# Fitting an antibody to a winged helix-turn-helix regulator

A protein surface that mixes charged side chains, exposed backbone and small nonpolar patches poses a chemical problem: a binder must match its shape while compensating for the water it displaces from polar groups. Here that surface belonged to a winged helix-turn-helix transcriptional regulator from Alphaproteobacteria, and the binder was an antibody Fv.

Target sequence: MPNAIRLLATLADPTRAAILDRLRTGPASVSDLVALLPISQPAVSQQLARLREDGLVTAKVQGARRIYQIDPAGFGPLRAWLSRFWETNLDAFRQAAEDDASQAASRGPVQPPACPVPPPEKRQDP

Starting design: VH: QVQLVQSGAEVKKPGASVKVSCKASGYNFDNDRAHWVRQAPGQGLEWMGYIQLIDGQTKYNEKFKGKATMTSDTSASTAYMELSSLRSDDTAVYYCARRDIWSPEYKVYWGQGTTVTVSS VL: DIVMTQSPSTLSASVGDRVTITCKASQSIYDYLAWYQQKPGKAPKLLISDASKLQSGVPSRFSGSGSGTEFTLTISSLQPDDFATYFCQQYFMYPFTFGQGTKLEIK

Backbone model:
């Protein structure tokens, strides 16, 4: 399986997706996640272990607690795969518009897509 | 302050194994990932993988799977890397590094390196 | 794996020169690029992260630029302490990979 497709399968799990969505906005402990999500602490811990195995999150110990956050490098294959998909579609659209123009039919100018570039930089304000 | 201290130089014969250690001084290394990087003589740098000391989770560069085995000892705040079935082309300096991904600044702290020489 | 290609492999220059080292990634790494300096017998020293962010304690004559697939390290006025080998490294995705290095030698 391509690494990006395996990551998509991981994100398809509603529990893992909910955990990752919370971690997107900052670090969190297991108890923080349990307080915000309708899932048990053993389920949160189990899914965090799987996310760590996939390289999508990292952990540290702070006192008696484990704190988790996103590992951006774990998402690289997915970001690269999505960027190629989007770039491929943009190239196909551009080629179709150029073919239509060369056939001399009255056609409007090529409209650039709203977002022709790769996804935005994942580094944001802390 | 954070200091990474590695074990001393090793001279080995082909077919042997070697285990390199990396210990944090004045800091609890268990919260970080220990990265391993090799540099053959006169050559560039190759990332070998990391181990997360808190739970022993590893990620290997595929090139070194089967050659390198990374382990940790949380009671000693020490990361280890074992190289098996040594060959002459395993001769290199092996660095451990700590990447602090919890800081808003990208920071990397390096050990002094451990020279492993494999010769008959 | 993302291949990082540096040019030139060796660069001869004099004190006071402006030097430029280029690093090309085989695919976009956005700005997830670091520059390292290494002197013989020593561990690498991080100079620049995020393509252009100068690390604390690194002289301001060092600068980095670029994004996507092409990146440049510039030393605006070369000093004797700057003769070393320089590596770029991507940290956009695993495995992390380094350029092959650029040896900066005194002319």
């Amino acid at each position: 399986m391509p690494n990006a497709i395996r990551l998509l399968a991981t994100l398809a799990d509603p529990t893992r997706a909910a955990i990752l969505d919370r971690l997107r906005t900052g670090p969190a402990s297991v108890s923080d996640l349990v307080a915000l999500l309708p899932i048990s602490q053993p389920a949160v811990s189990q899914q965090l272990a799987r996310l760590r195995e996939d390289g999508l999150v990292t952990a540290k110990v702070q006192g008696a607690r484990r704190i988790y956050q996103i590992d951006p490098a774990g998402f690289g294959p997915l970001r690269a795969w999505l960027s190629r998909f989007w770039e491929t579609n943009l190239d196909a659209f551009r080629q179709a518009a150029e073919d239509d123009a060369s056939q001399a039919a009255s056609r409007g100018p090529v409209q650039p897509p709203a977002c022709p570039v790769p996804p935005p930089e994942k580094r944001q304000d802390p | 302050q954070v200091q990474l201290v590695q074990s001393g130089a090793e001279v080995k014969k082909p077919g042997a194994s070697v285990k390199v250690s990396c210990k944090a001084s004045g800091y609890n290394f268990d919260n970080d990932r220990a990265h391993w990087v090799r540099q053959a003589p006169g050559q560039g740098l190759e990332w070998m993988g990391y181990i997360q000391l808190i739970d022993g989770q590893t990620k290997y560069n595929e090139k070194f799977k089967g050659k390198a085995t990374m382990t940790s000892d949380t009671s000693a705040s020490t990361a280890y890397m074992e190289l098996s079935s040594l060959r002459s082309d395993d001769t290199a300096v092996y660095y451990c590094a700590r990447r602090d991904i919890w800081s808003p600044e990208y920071k990397v702290y390096w050990g002094q390196g451990t020279t492993v020489t494999v010769s008959s | 794996d993302i291949v990082m290609t540096q040019s030139p492999s060796t660069l001869s220059a004099s004190v006071g020169d402006r030097v430029t080292i280029t690093c090309k990634a085989s695919q976009s790494i956005y700005d997830y690029l670091a520059w390292y300096q290494q002197k013989p017998g020593k561990a690498p020293k991080l100079l620049i992260s995020d393509a252009s962010k100068l690390q604390s304690g690194v002289p301001s004559r060092f600068s980095g630029s670029g994004s996507g697939t092409e990146f440049t390290l510039t030393i605006s006025s070369l000093q004797p302490d700057d003769f070393a080998t320089y590596f770029c490294q991507q940290y956009f995705m695993y495995p992390f990979t380094f350029g092959q290095g650029t040896k900066l030698e005194i002319k």

All structures and changes in binding came from computation rather than measurement. Antibody residues are labelled VH or VL and numbered sequentially along each chain; residues without a chain label belong to the target.

In the starting model, VH I54 and VH W102 lay against the target's strands, while VH R33 and VH D55 formed salt bridges with D71 and R52, respectively. VL covered the helical stretch from A73 to S83. This design was the first running best.

## Trial 1: VH I54W

The mutation VH I54W was predicted to destabilize the complex greatly. The isoleucine, in CDR-H2, had rested against V61, whereas the tryptophan variant could not be placed reliably on the target. The indole was perhaps too large for this spot beside the strand.

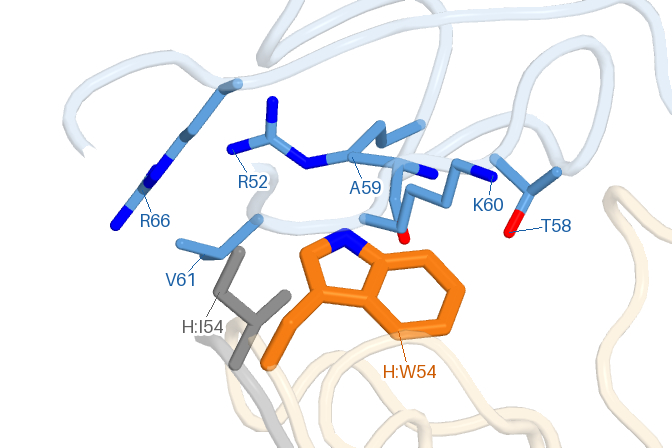
VH I54W overlaid on the earlier pose near target R52, V61 and R66, with the old side chain gray, the new one orange and target residues blue. Only one of the repeated predictions is pictured each time, with dashes for its possible hydrogen bonds; the discussion ignores those that don't recur across predictions.

## Trial 2: VH Q57H and VL M93L

Combining VH Q57H with VL M93L gave a design that ranked far lower. The glutamine had made no persistent contact, but the methionine had covered G76 and P77. No dependable binding geometry emerged. Branched leucine may have fitted the helix less well than flexible methionine, although the histidine could also have been responsible.

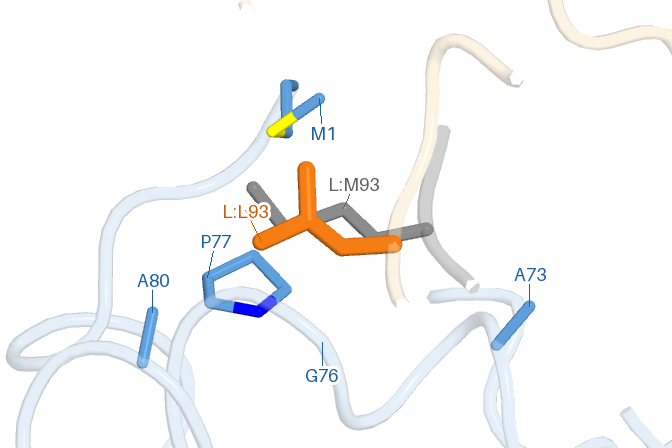
VL M93L with target M1, A73, G76, P77 and A80.

## Trial 3: VL Y30N and VL Y32V

Together, VL Y30N and VL Y32V left predicted binding about the same. These CDR-L1 tyrosines had hydrogen-bonded to S83 and R79, respectively. The asparagine only grazed R79, P120 and E121, and the valine made no lasting contact. New VH contacts with the target's tail, including a salt bridge from VH R33 to D125, may have offset the losses. Neither mutation was kept.

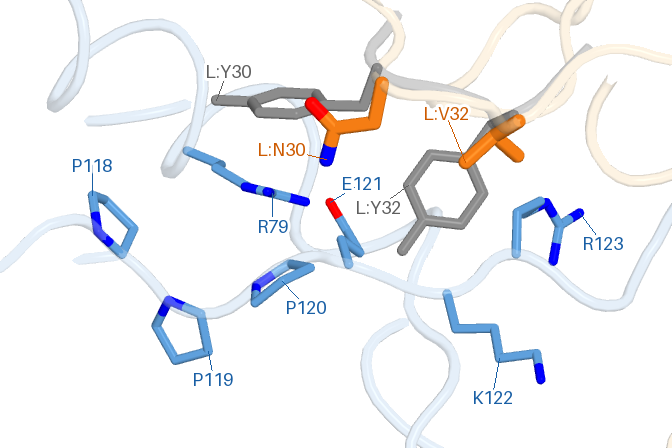
VL Y30N and VL Y32V with target R79 and P118 through R123.

## Trial 4: VH Y50T

With VH Y50T, the antibody was predicted to bind much worse. Direct contacts did not explain this: the tyrosine had no steady partner on the target, and the variant's placement was uncertain. The ring may have supported neighbouring antibody loops in a way that the smaller threonine could not.

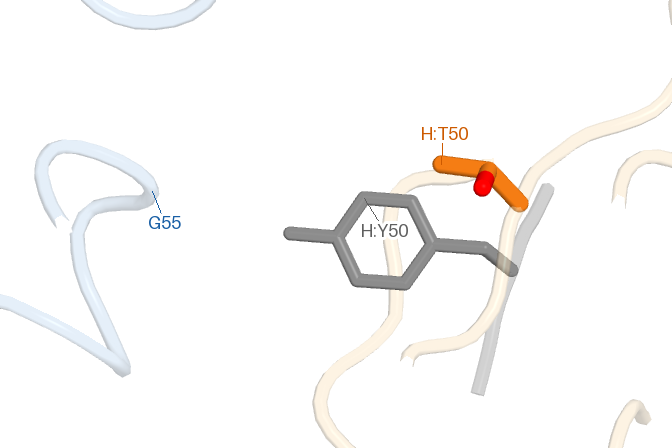
VH Y50T with target G55.

## Trial 5: VH I101L and VH W102Y

The CDR-H3 pair VH I101L and VH W102Y ranked lower than the running best. The isoleucine had touched T58, while the tryptophan had spread across P27, T58 to K60, and I67 to Q69. The variant yielded no trustworthy pose. Tyrosine's smaller ring plausibly covered less of that patch, but the two effects were not separated.

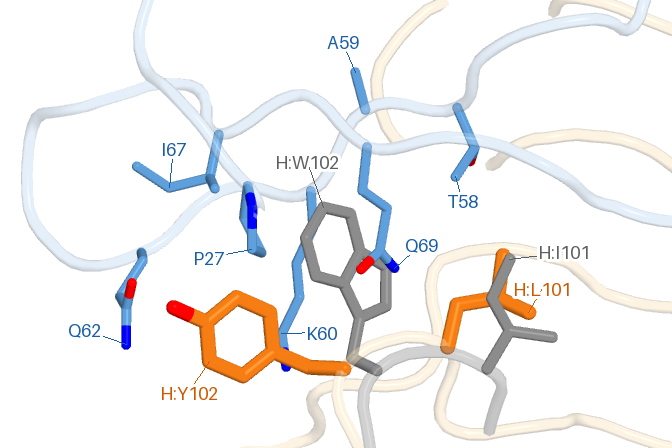
VH I101L and VH W102Y with target residues including P27, T58, K60 and Q69.

## Trial 6: VL Y91H and VL F92W

A large predicted destabilization followed VL Y91H and VL F92W. In CDR-L3, the tyrosine had only brushed A73, whereas the phenylalanine had lain against G76 and R79. The new contacts could not be assigned with confidence. A larger ring might have crowded the helix, or histidine might have altered the loop's shape.

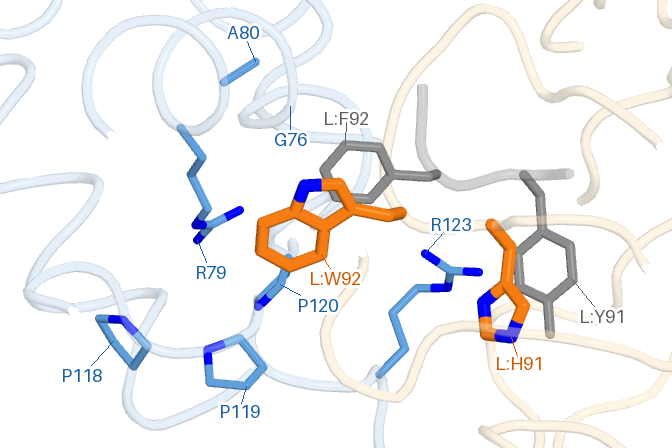
VL Y91H and VL F92W with target residues including G76, R79 and A80.

## Trial 7: VL Y32W

On its own, VL Y32W was predicted to weaken binding. The tyrosine had hydrogen-bonded to R79, and no convincing arrangement was found with tryptophan. Since valine had been tolerated here in trial 3, albeit with a second mutation, excess bulk seemed a likelier cause than a missing hydrogen bond.

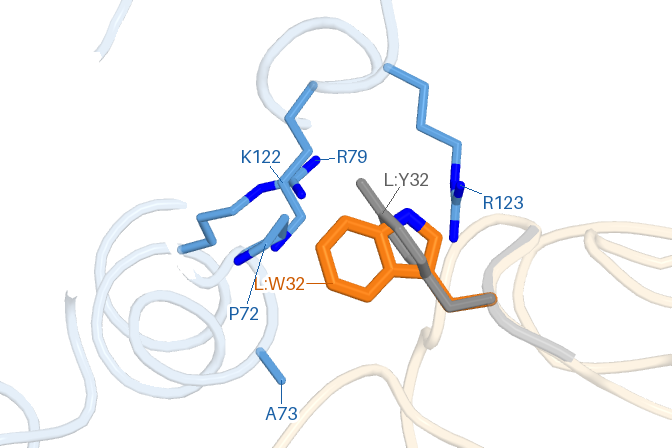
VL Y32W overlaid on the earlier pose, with target P72, A73, R79, K122 and R123.

## Trial 8: VH I101M

The single mutation VH I101M was predicted to stabilize the complex. Where isoleucine had leaned on T58, methionine made a backbone hydrogen bond to Q69, although the bond between VL Y30 and S83 disappeared. Methionine does not branch near the main chain, which may have let the loop settle more favorably against the strand. This variant replaced the starting design as the running best.

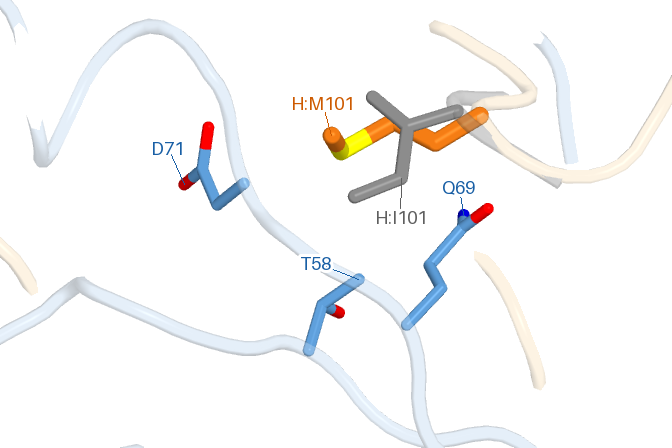
VH I101M with target T58, Q69 and D71.

## Trial 9: VH W102T

Introducing VH W102T lowered the ranking sharply. Tryptophan had spanned P27 and two strands, and with threonine the antibody had no well-defined position. This trial isolated the residue, as trial 5 had not, and supported the inference that the patch needed a broad aromatic surface.

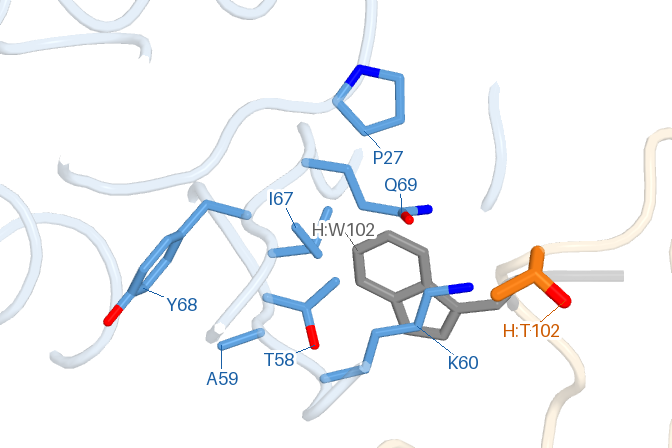
VH W102T with target P27, T58 to K60, and I67 to Q69.

## Trial 10: VH R33Y

The VH R33Y variant ranked about level with the running best. Arginine's salt bridge to D71 gave way to tyrosine packing against T58. Meanwhile, VH Q52 gained a hydrogen bond to target R52, and VH W102 lost contact with T58. These exchanges apparently balanced, and the arginine was retained.

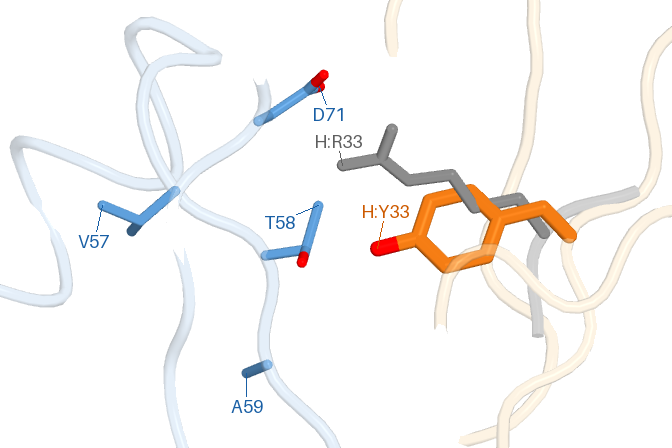
VH R33Y with target V57, T58, A59 and D71.

## Trial 11: VH N31D and VH Q52D

Carrying both VH N31D and VH Q52D, the antibody was predicted to bind better. VH D31 stayed against K60 but lost the hydrogen bond to the V61 backbone. VH Q52 had only skimmed T58 and A59 in the running best, whereas VH D52 formed a salt bridge with target R52.

Nearby, VH R33 gained a hydrogen bond to the V57 backbone and VH I54 reached A59, while VH Q57 lost its bond to the R52 backbone. The new charge pair was a plausible source of the gain, though it was not tested alone. Both mutations were carried forward.

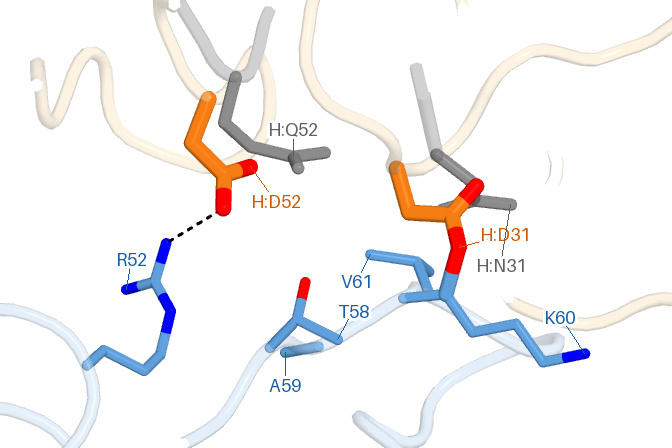
VH N31D and VH Q52D with target R52 and T58 through V61.

## Trial 12: VH I54T and VL D31T

Pairing VH I54T with VL D31T was predicted to destabilize the complex. Isoleucine had contacted A59, K60, V61 and R66; threonine kept K60 and V61 and hydrogen-bonded to R66, but lost A59. VL T31 met K122, where aspartate had lacked a regular partner, and VH Q57 regained its bond to the R52 backbone. Reduced nonpolar packing, or the loss of a negative charge, may have outweighed these additions.

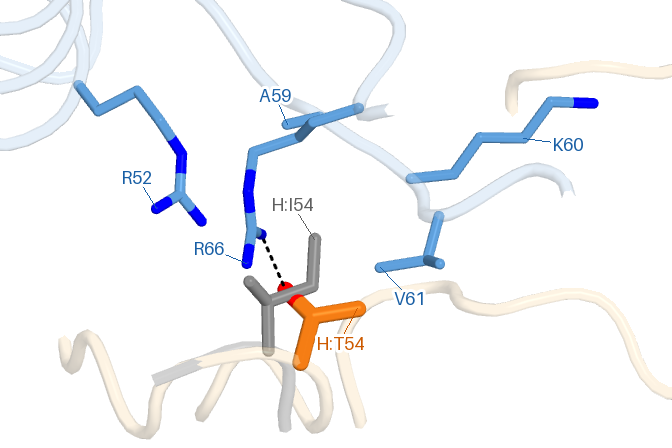
VH I54T with target R52, A59, K60, V61 and R66.

## Trial 13: VH D31N and VH Q57L

The design with VH D31N and VH Q57L ranked higher and became the running best. Aspartate had touched only K60; the restored asparagine, whose amide can donate a hydrogen bond, also contacted V61 and bonded to its backbone. Leucine extended glutamine's contact with R52 to E53, presumably along their hydrocarbon portions. VH D55 also gained a salt bridge to R66. Either mutation, or both, could have produced the improvement.

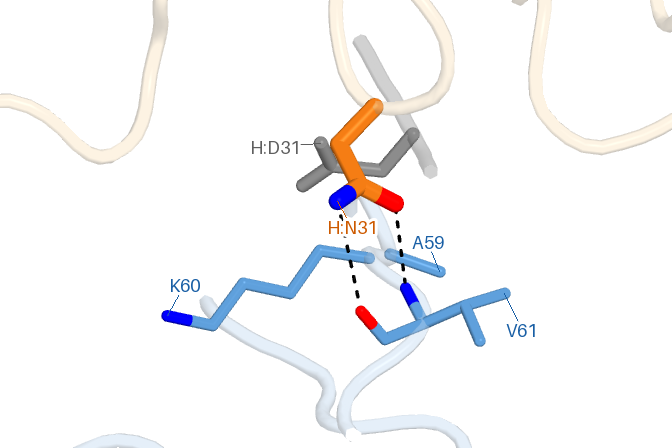
VH D31N with target A59, K60 and V61.

## Trial 14: VH L57Q and VL D31S

Predicted binding worsened with VH L57Q and VL D31S. Glutamine touched and hydrogen-bonded to R52 but lacked leucine's contact with E53. Neither residue at VL position 31 engaged the target steadily. Elsewhere, VL Y32 lost its bond to R79, while VH Y106 met D125 and VL Y91 met P126. The result fitted a preference for leucine, but this trial, like trial 12, removed VL D31, so a longer-range charge effect remained possible.

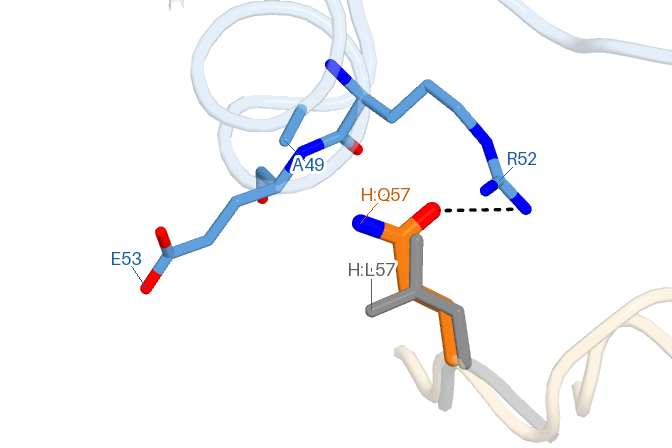
VH L57Q with target A49, R52 and E53.

## Trial 15: VH D52R and VH R99Y

The combination of VH D52R and VH R99Y ranked far below the running best. The aspartate had paired with target R52, while VH R99 had sat near the like-charged R123. No reliable complex was obtained. Turning an attraction into a repulsion at R52 may have overwhelmed any relief near R123, though the tyrosine could have carried its own cost.

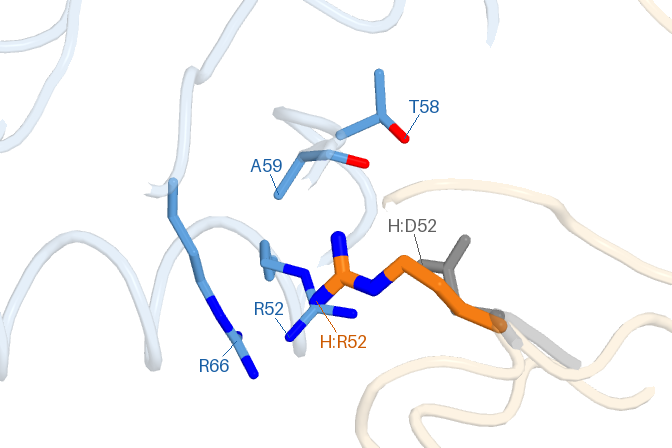
VH D52R overlaid on the earlier pose, with target R52, T58, A59 and R66.

## The resulting design and the target's preferences

The overall best was the design from trial 13. It carried VH Q52D, VH Q57L and VH I101M, had a confidently modelled interface, and was predicted to bind far better than the start.

Final design: VH: QVQLVQSGAEVKKPGASVKVSCKASGYNFDNDRAHWVRQAPGQGLEWMGYIDLIDGLTKYNEKFKGKATMTSDTSASTAYMELSSLRSDDTAVYYCARRDMWSPEYKVYWGQGTTVTVSS VL: DIVMTQSPSTLSASVGDRVTITCKASQSIYDYLAWYQQKPGKAPKLLISDASKLQSGVPSRFSGSGSGTEFTLTISSLQPDDFATYFCQQYFMYPFTFGQGTKLEIK

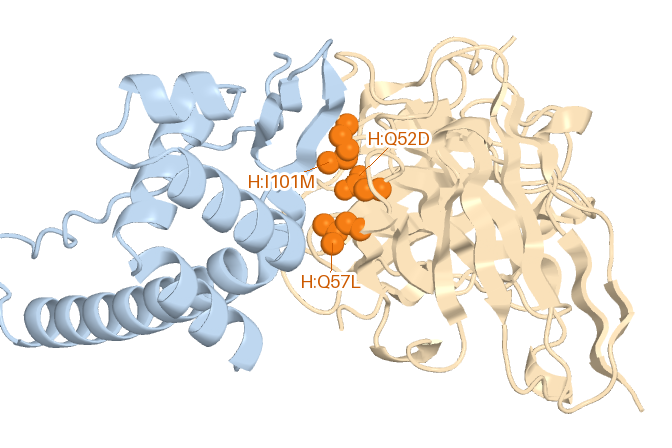
The whole final complex, with the target pale blue, the antibody pale orange and side chains that differ from the start as orange spheres.

Against the target's strands, the predictions favored a broad aromatic at VH W102, a medium-sized nonpolar side chain at VH I54 and a flexible one at VH M101. With less certainty, because the mutations came in pairs, they favored an acid at VH D52, joining VH D55 against target R52, nonpolar packing at VH L57, and a hydrogen-bond donor at VH N31. Along the helix, the best design retained the aromatic and nonpolar cover of VL F92, VL M93, VL Y94 and VL F96.

VH R33 and the pair VL Y30 and VL Y32 tolerated some substitution despite their polar contacts. The predictions argued against tryptophan at VH 54 or VL 32, against shrinking VH W102 or VH Y50, and probably against placing a positive charge opposite target R52.